A minibinder series against a Leeuwenhoekiella DUF7793 protein

The target was a DUF7793 domain-containing protein from Leeuwenhoekiella, and the binder was an 88-residue minibinder.

Target sequence: MTMHNFLETDYARMRIADSILYFEYKPTQIRGIELARRIVSDRIQFQNGRAYPVLCDASNLLDADTIARNFFAYEGTLLTKAISFLVQPIHNKARAEFFVQSNTHLVPTGIFTNEEQALDFLKSYI

Starting binder sequence: MSEEEREWFRRNGKKYLRVLVKRVEEDGDVDEVLEYAQYAVRGNGKIKDPEKKEKIKKMLKELADKYDEEGKIDEEELERLVDLILEQ

The two are predicted to dock like this:
């Protein structure tokens, strides 16, 4: 489905609402630079030249290897004003902490297990 | 694009260009860096003019070489690069 406010791919769903980009991973494994580049490119094209705060729901993400995580930590923040990672309490927090540490130099980033808190973090970046 | 968005892109784009200049020094892939520089500074749209693309790549390499030699980014040259990318 490729409406101007919604995009679904084999790895994720994304939509823009109320000046926030909602990005939700499907159960998937991200291996290597080629898929990581495609993921970032798809989001950038979907954003159509505008920057947004991003709610990234990584609770269903199965894995992302070191190559992909490094790419997401640098180029993967292009056109984001701030990022909230929504994770499951135990397993996804460790992966999201890597993204936060890698992104602290470029965009404001937070890790949350509660969607309302994640959105509250993004409010000042709209 | 609003004036506030343009200011955000100008400031945010410089932040990304500093990272990207260091990446040219480390990896040497200036073509990939050019693509990301366009998104960082302009938001969208590919620069299609081959002559302009070559000028931007040359400036990126010059900034990277100077960073390697001096350990810092030439801020005047960086500002000129931002302006060049924003042209047209």
């Amino acid at each position: 489905m490729t409406m101007h406010n919604f995009l679904e791919t084999d790895y994720a769903r994304m939509r823009i609402a109320d000046s926030i980009l909602y990005f939700e991973y499907k159960p998937t494994q991200i291996r290597g630079i080629e898929l990581a580049r495609r993921i970032v490119s798809d989001r950038i094209q979907f954003q159509n030249g505008r920057a947004y705060p991003v709610l990234c729901d990584a609770s269903n993400l199965l894995d992302a290897d070191t190559i992909a995580r490094n790419f997401f930590a640098y180029e993967g923040t292009l056109l984001t004003k701030a990022i909230s990672f929504l994770v499951q309490p135990i397993h996804n927090k460790a992966r999201a902490e890597f993204f936060v540490q890698s992104n602290t130099h470029l965009v404001p980033t937070g890790i949350f297990t509660n969607e309302e808190q994640a959105l509250d973090f993004l409010k000042s970046y709209i | 694009m609003s004036e506030e968005e343009r200011e955000w892109f100008r400031r945010n784009g410089k932040k990304y260009l500093r990272v990207l200049v260091k990446r040219v020094e480390e990896d040497g892939d200036v073509d990939e860096v050019l693509e990301y520089a366009q998104y960082a500074v302009r938001g969208n749209g590919k620069i299609k003019d081959p002559e302009k693309k070559e000028k931007i790549k040359k400036m990126l390499k010059e900034l990277a070489d100077k960073y390697d030699e001096e350990g810092k980014i030439d801020e005047e040259e960086l500002e000129r690069l931002v302006d060049l990318i924003l042209e047209q």

The site on the target combined helical residues (R37, I44, Q45, F71, Y74, E75, T77 and L106) with loop residues (G49 to A51, L78 to K81, and V107), mixing nonpolar surface with several charges. All structures and outcomes described here were computed, and none was measured.

The first variant, Y36→E, was predicted to bind more weakly than the start, which served as the initial working design. From the binder's second helix, Y36 had rested against target F71, E75 and L78. The variant had no reliable pose, but glutamate plausibly offered too little nonpolar surface and brought a like charge near E75.

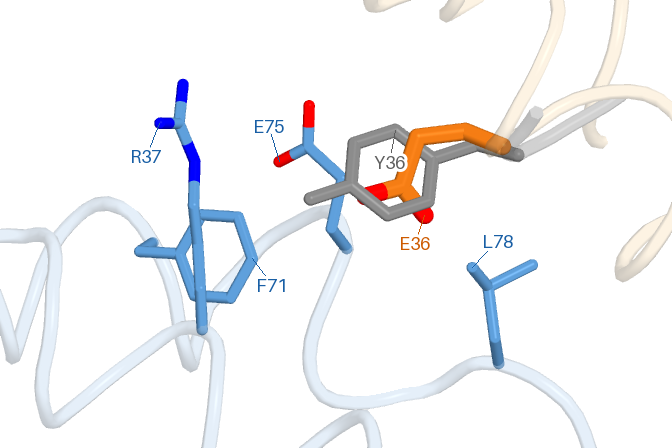
Y36→E overlaid on the earlier pose, with the old side chain gray, the new one orange, and target R37, F71, E75 and L78 blue. Dashes in these pictures mark polar contacts in a single prediction; the text counts only contacts that most of the models share.

E5→V + Y39→F had a strongly negative predicted effect. Binder E5, in the first helix, had formed a salt bridge with target R50, while Y39, in the second, lay against target I44. The pair removed a charge and a hydroxyl, and neither loss could be blamed alone. The new contacts were uncertain.

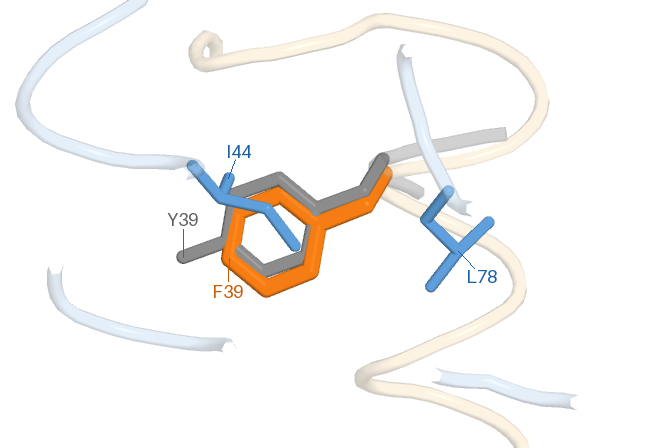
Y39→F overlaid on the earlier pose beside target I44 and L78.

For E5→K, the predicted effect was negative. No dependable pose emerged, but reversing the charge would have ended the salt bridge and may have added repulsion from target R50.

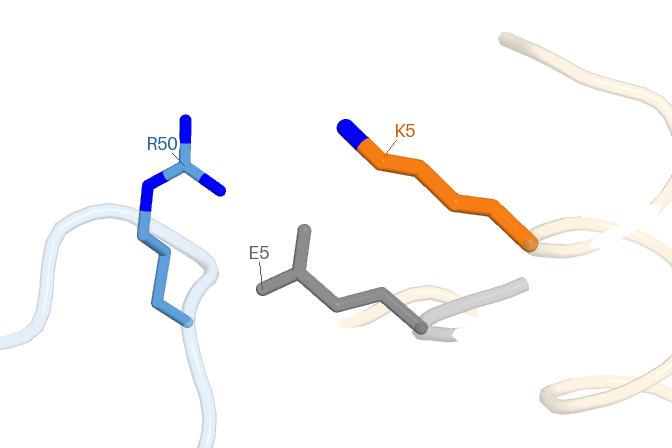
E5→K overlaid on the earlier pose beside target R50.

E5→I was also predicted to bind more weakly, again with an uncertain pose. Because isoleucine is neutral, repulsion could not explain both single mutations. Loss of the acidic partner for target R50 was the simpler inference in this background.

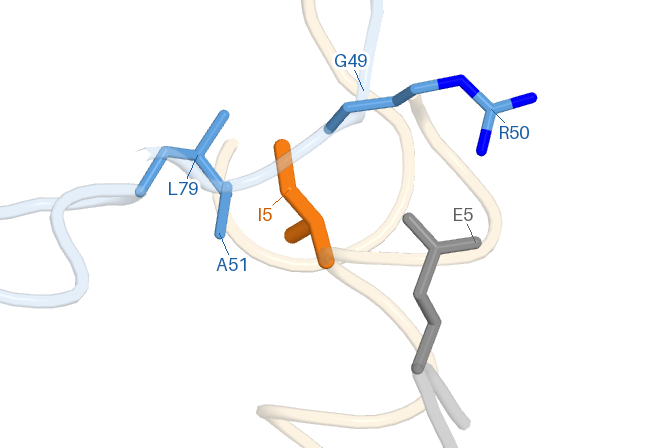
E5→I overlaid on the earlier pose near target G49, R50, A51 and L79.

R23→Q + A40→L was predicted to bind much more weakly. Binder R23, in the first helix, had leaned on target E75 and paired with its charge, while A40, in the second, only grazed target L78. Glutamine cannot form that salt bridge, and leucine may have been too bulky, but no trustworthy pose supported either explanation.

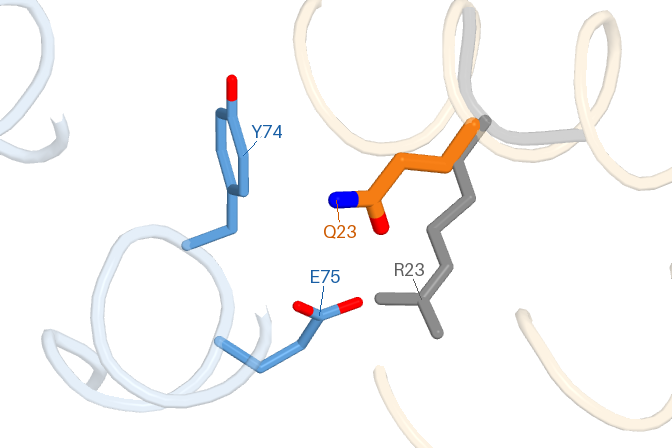
R23→Q overlaid on the earlier pose beside target Y74 and E75.

R23→L + A40→D likewise had a strongly negative predicted effect and could not be placed reliably. It removed the same positive charge and may have put a carboxylate beside the nonpolar target L78. Both variants had also enlarged binder A40, so the two positions' contributions remained unresolved.

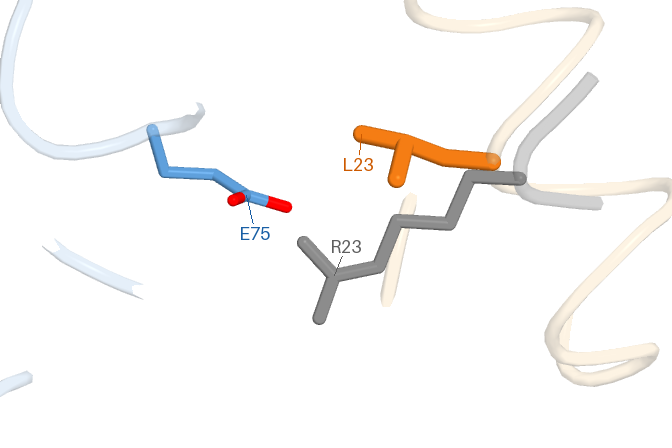
R23→L overlaid on the earlier pose beside target E75.

G43→R weakened predicted binding. This binder loop glycine had made only light contact with target G49 and L79. Arginine might have crowded that approach or restricted the backbone, though its placement was uncertain.

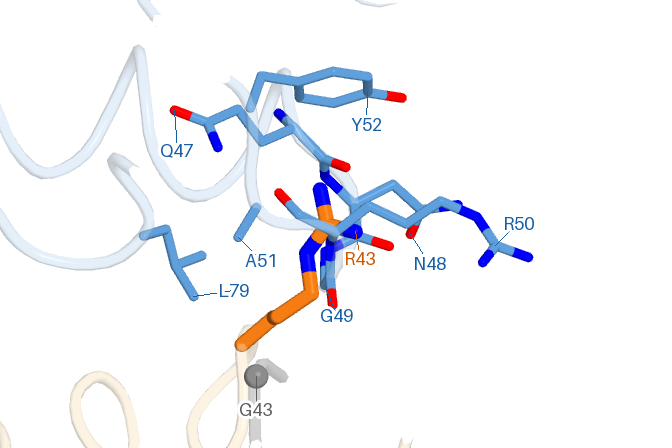
G43→R overlaid on the earlier pose near target Q47 to Y52 and L79.

The predicted effect of W8→R + N44→Y was negative. In the binder's first helix, W8 had covered target A51 and K81, and loop residue N44 had met target G49. Replacing a broad ring with a positive charge near K81 seemed unfavorable, but the pose was unreliable and the tyrosine could have contributed.

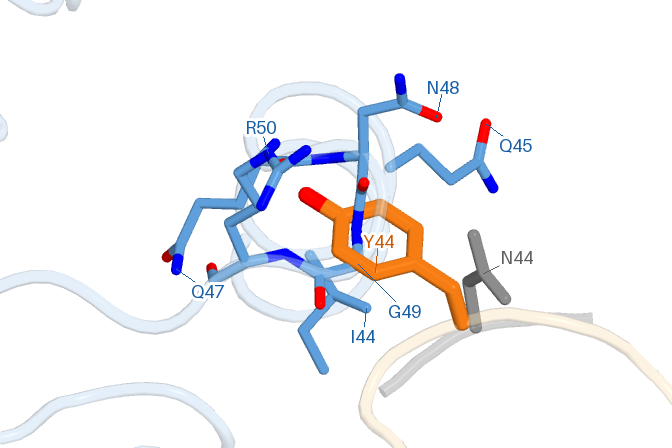
N44→Y overlaid on the earlier pose near target I44, Q45 and Q47 to R50.

K48→N left predicted binding about the same. Neither side chain at this binder loop position held a steady contact with the target. Elsewhere, binder Y39 gained contact with target G49, and binder Y36 lost contact with target F71. The start remained the working design.

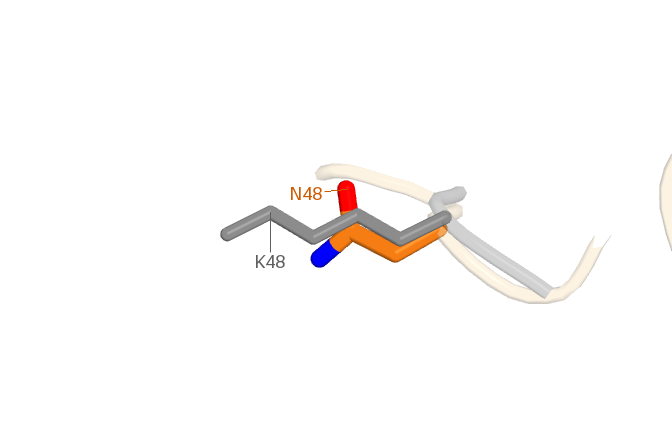
K48→N with the old binder overlaid on the new pose and no target residue close enough to draw.

V19→F + L20→F was predicted to bind more tightly and became the working design. Both positions lay in the binder's first helix. V19 had touched target Y74 and L106, whereas F19 kept only Y74. L20 had scarcely reached target E75, but F20 settled against it. The larger rings may have covered this target helix more fully, although neither mutation was tested alone.

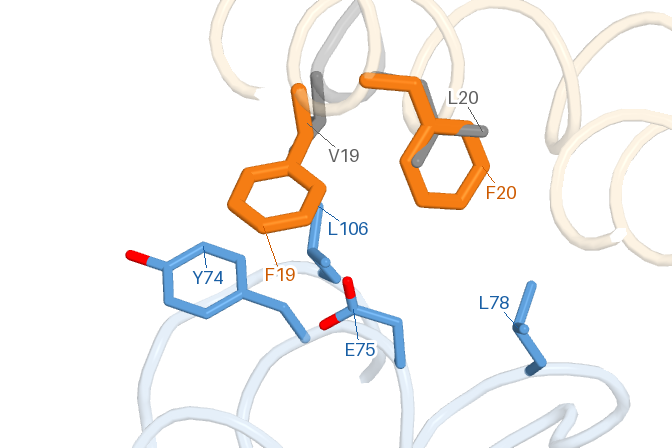
V19→F + L20→F with target Y74, E75, L78 and L106.

Y16→N had a strongly negative predicted effect. From the binder's first helix, Y16 had hydrogen-bonded to both the backbone and side chain of target T77 while nestling against T77, L78 and L106. The variant gave no reliable pose. Asparagine can form hydrogen bonds, but probably lacked the reach and surface to replace the ring.

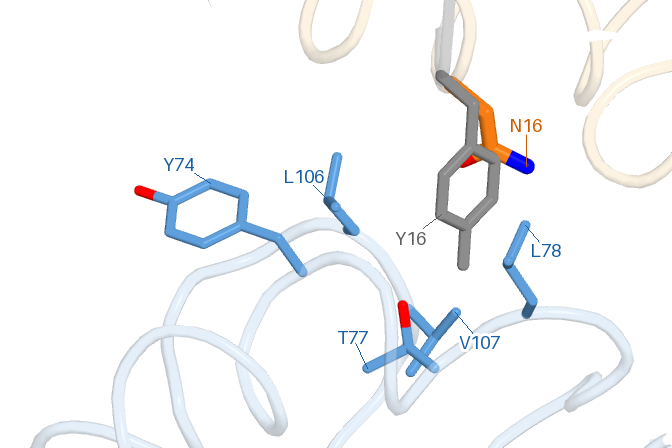
Y16→N overlaid on the earlier pose among target Y74, T77, L78, L106 and V107.

D27→Y was predicted to bind much more tightly and was carried forward. Binder D27, in a loop, had no lasting target contact, whereas Y27 lay against target E75 and hydrogen-bonded to it. The gain plausibly came from replacing a negative charge with a ring and a donor suited to that carboxylate. Binder F19 also reached target L106, and binder R23 met target Y74, while binder Y16 and F20 lost their packing against target T77 and E75, respectively.

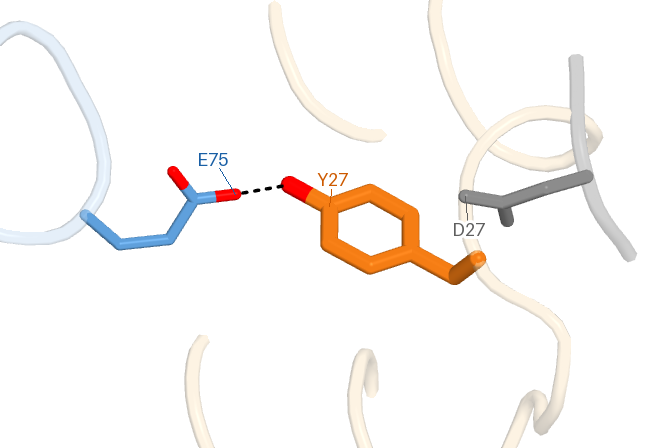
D27→Y beside target E75, with the old binder overlaid on the new pose.

With W8→Y + N44→Y, predicted binding was much weaker. Binder W8 had lain across target A51 and K81, but Y8 only brushed T80 and K81. Binder N44 had by then contacted target N48 and G49, and Y44 retained only G49. Binder F20 regained target E75, while binder F19 lost target L106. The smaller ring at position 8 was a plausible cause, but both variants that replaced W8 also carried Y44, so neither change was isolated.

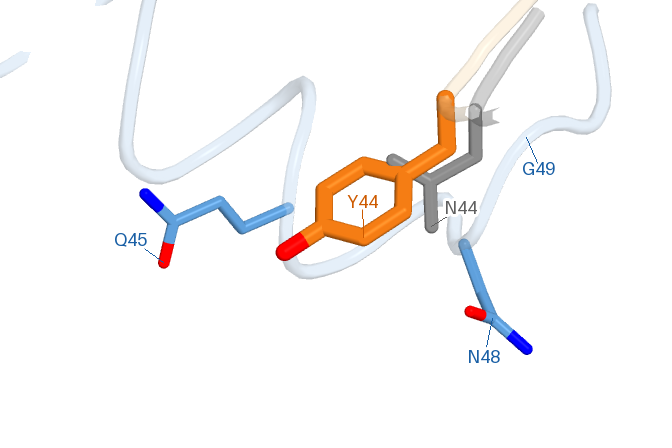
N44→Y with target Q45, N48 and G49.

V24→L had a positive predicted effect and joined the working design. Neither valine nor leucine at this position in the binder's first helix steadily touched the target, so the contacts did not explain the gain.

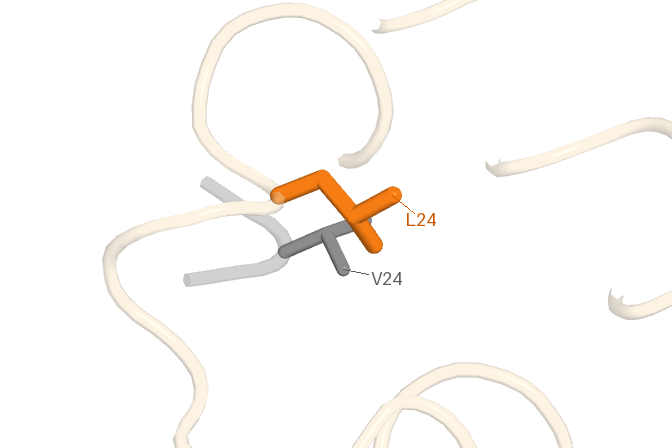
V24→L, with no target residue close enough to draw.

Y36→V was predicted to bind much more weakly. Valine kept the tyrosine's contacts with target E75 and L78 but missed F71. Binder Y27 lost both its hydrogen bond and its packing with target E75, and binder E32 came close to that same negative charge. New contacts from binder W8 to target T80 and from binder Y39 to target L78 apparently did not compensate. The large ring may have supported the whole arrangement around E75.

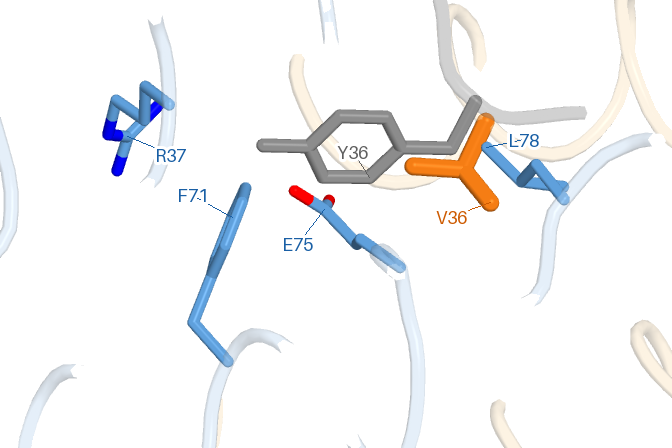
Y36→V with target R37, F71, E75 and L78.

Y36→E, now made in the updated working design, had a strongly negative predicted effect and no dependable pose. Tyrosine had still spanned target F71, E75 and L78. That both an acid and a small nonpolar residue fared worse suggested that this patch needed a broad side chain.

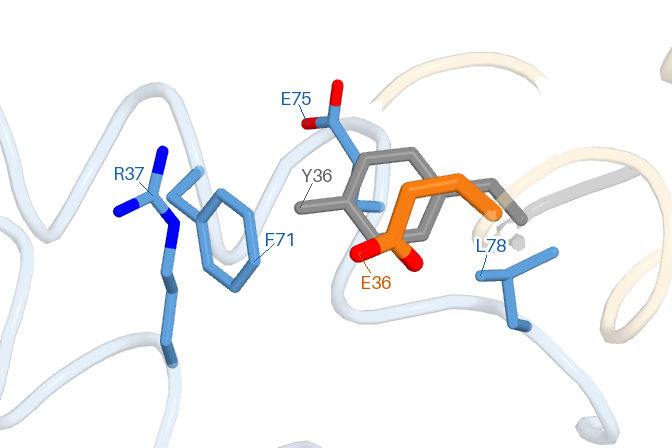
Y36→E overlaid on the working design's pose near target R37, F71, E75 and L78.

The best design overall carried V19→F + L20→F + V24→L + D27→Y. It was predicted to bind much more tightly than the start, with a confidently modelled interface.

Final binder sequence: MSEEEREWFRRNGKKYLRFFVKRLEEYGDVDEVLEYAQYAVRGNGKIKDPEKKEKIKKMLKELADKYDEEGKIDEEELERLVDLILEQ

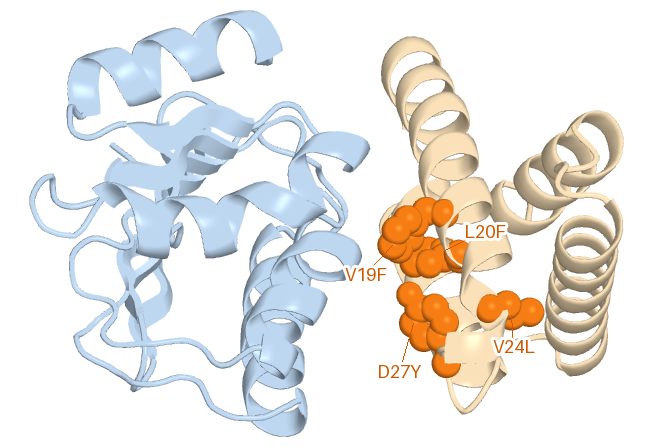
The final complex, with the target pale blue, the binder pale orange and side chains that differ from the start as orange spheres.

The predictions favored an aromatic binder face over target F71 to L79 and L106. Binder Y16 supplied packing and hydrogen bonds to target T77, Y36 spanned target F71, E75 and L78, and Y27 gave target E75 a ring and a hydrogen-bond donor. Single mutations supported all three tyrosines. Binder F19 and F20 were favored as a pair, and L24 helped without steady target contact.

Around that core, the final model placed binder W8 on target A51 and K81, F9 on target L79, K15 at target L106, Y39 at target I44 and Q45, and E32 in a salt bridge with target R37. Binder E5 was favored in the starting background, although its salt bridge was absent from the final contacts. The predictions argued against shrinking binder Y16 or Y36, making position 36 acidic, or putting arginine at G43. On the less certain evidence of paired mutations, they also favored keeping binder W8, R23, Y39, N44 and the small A40.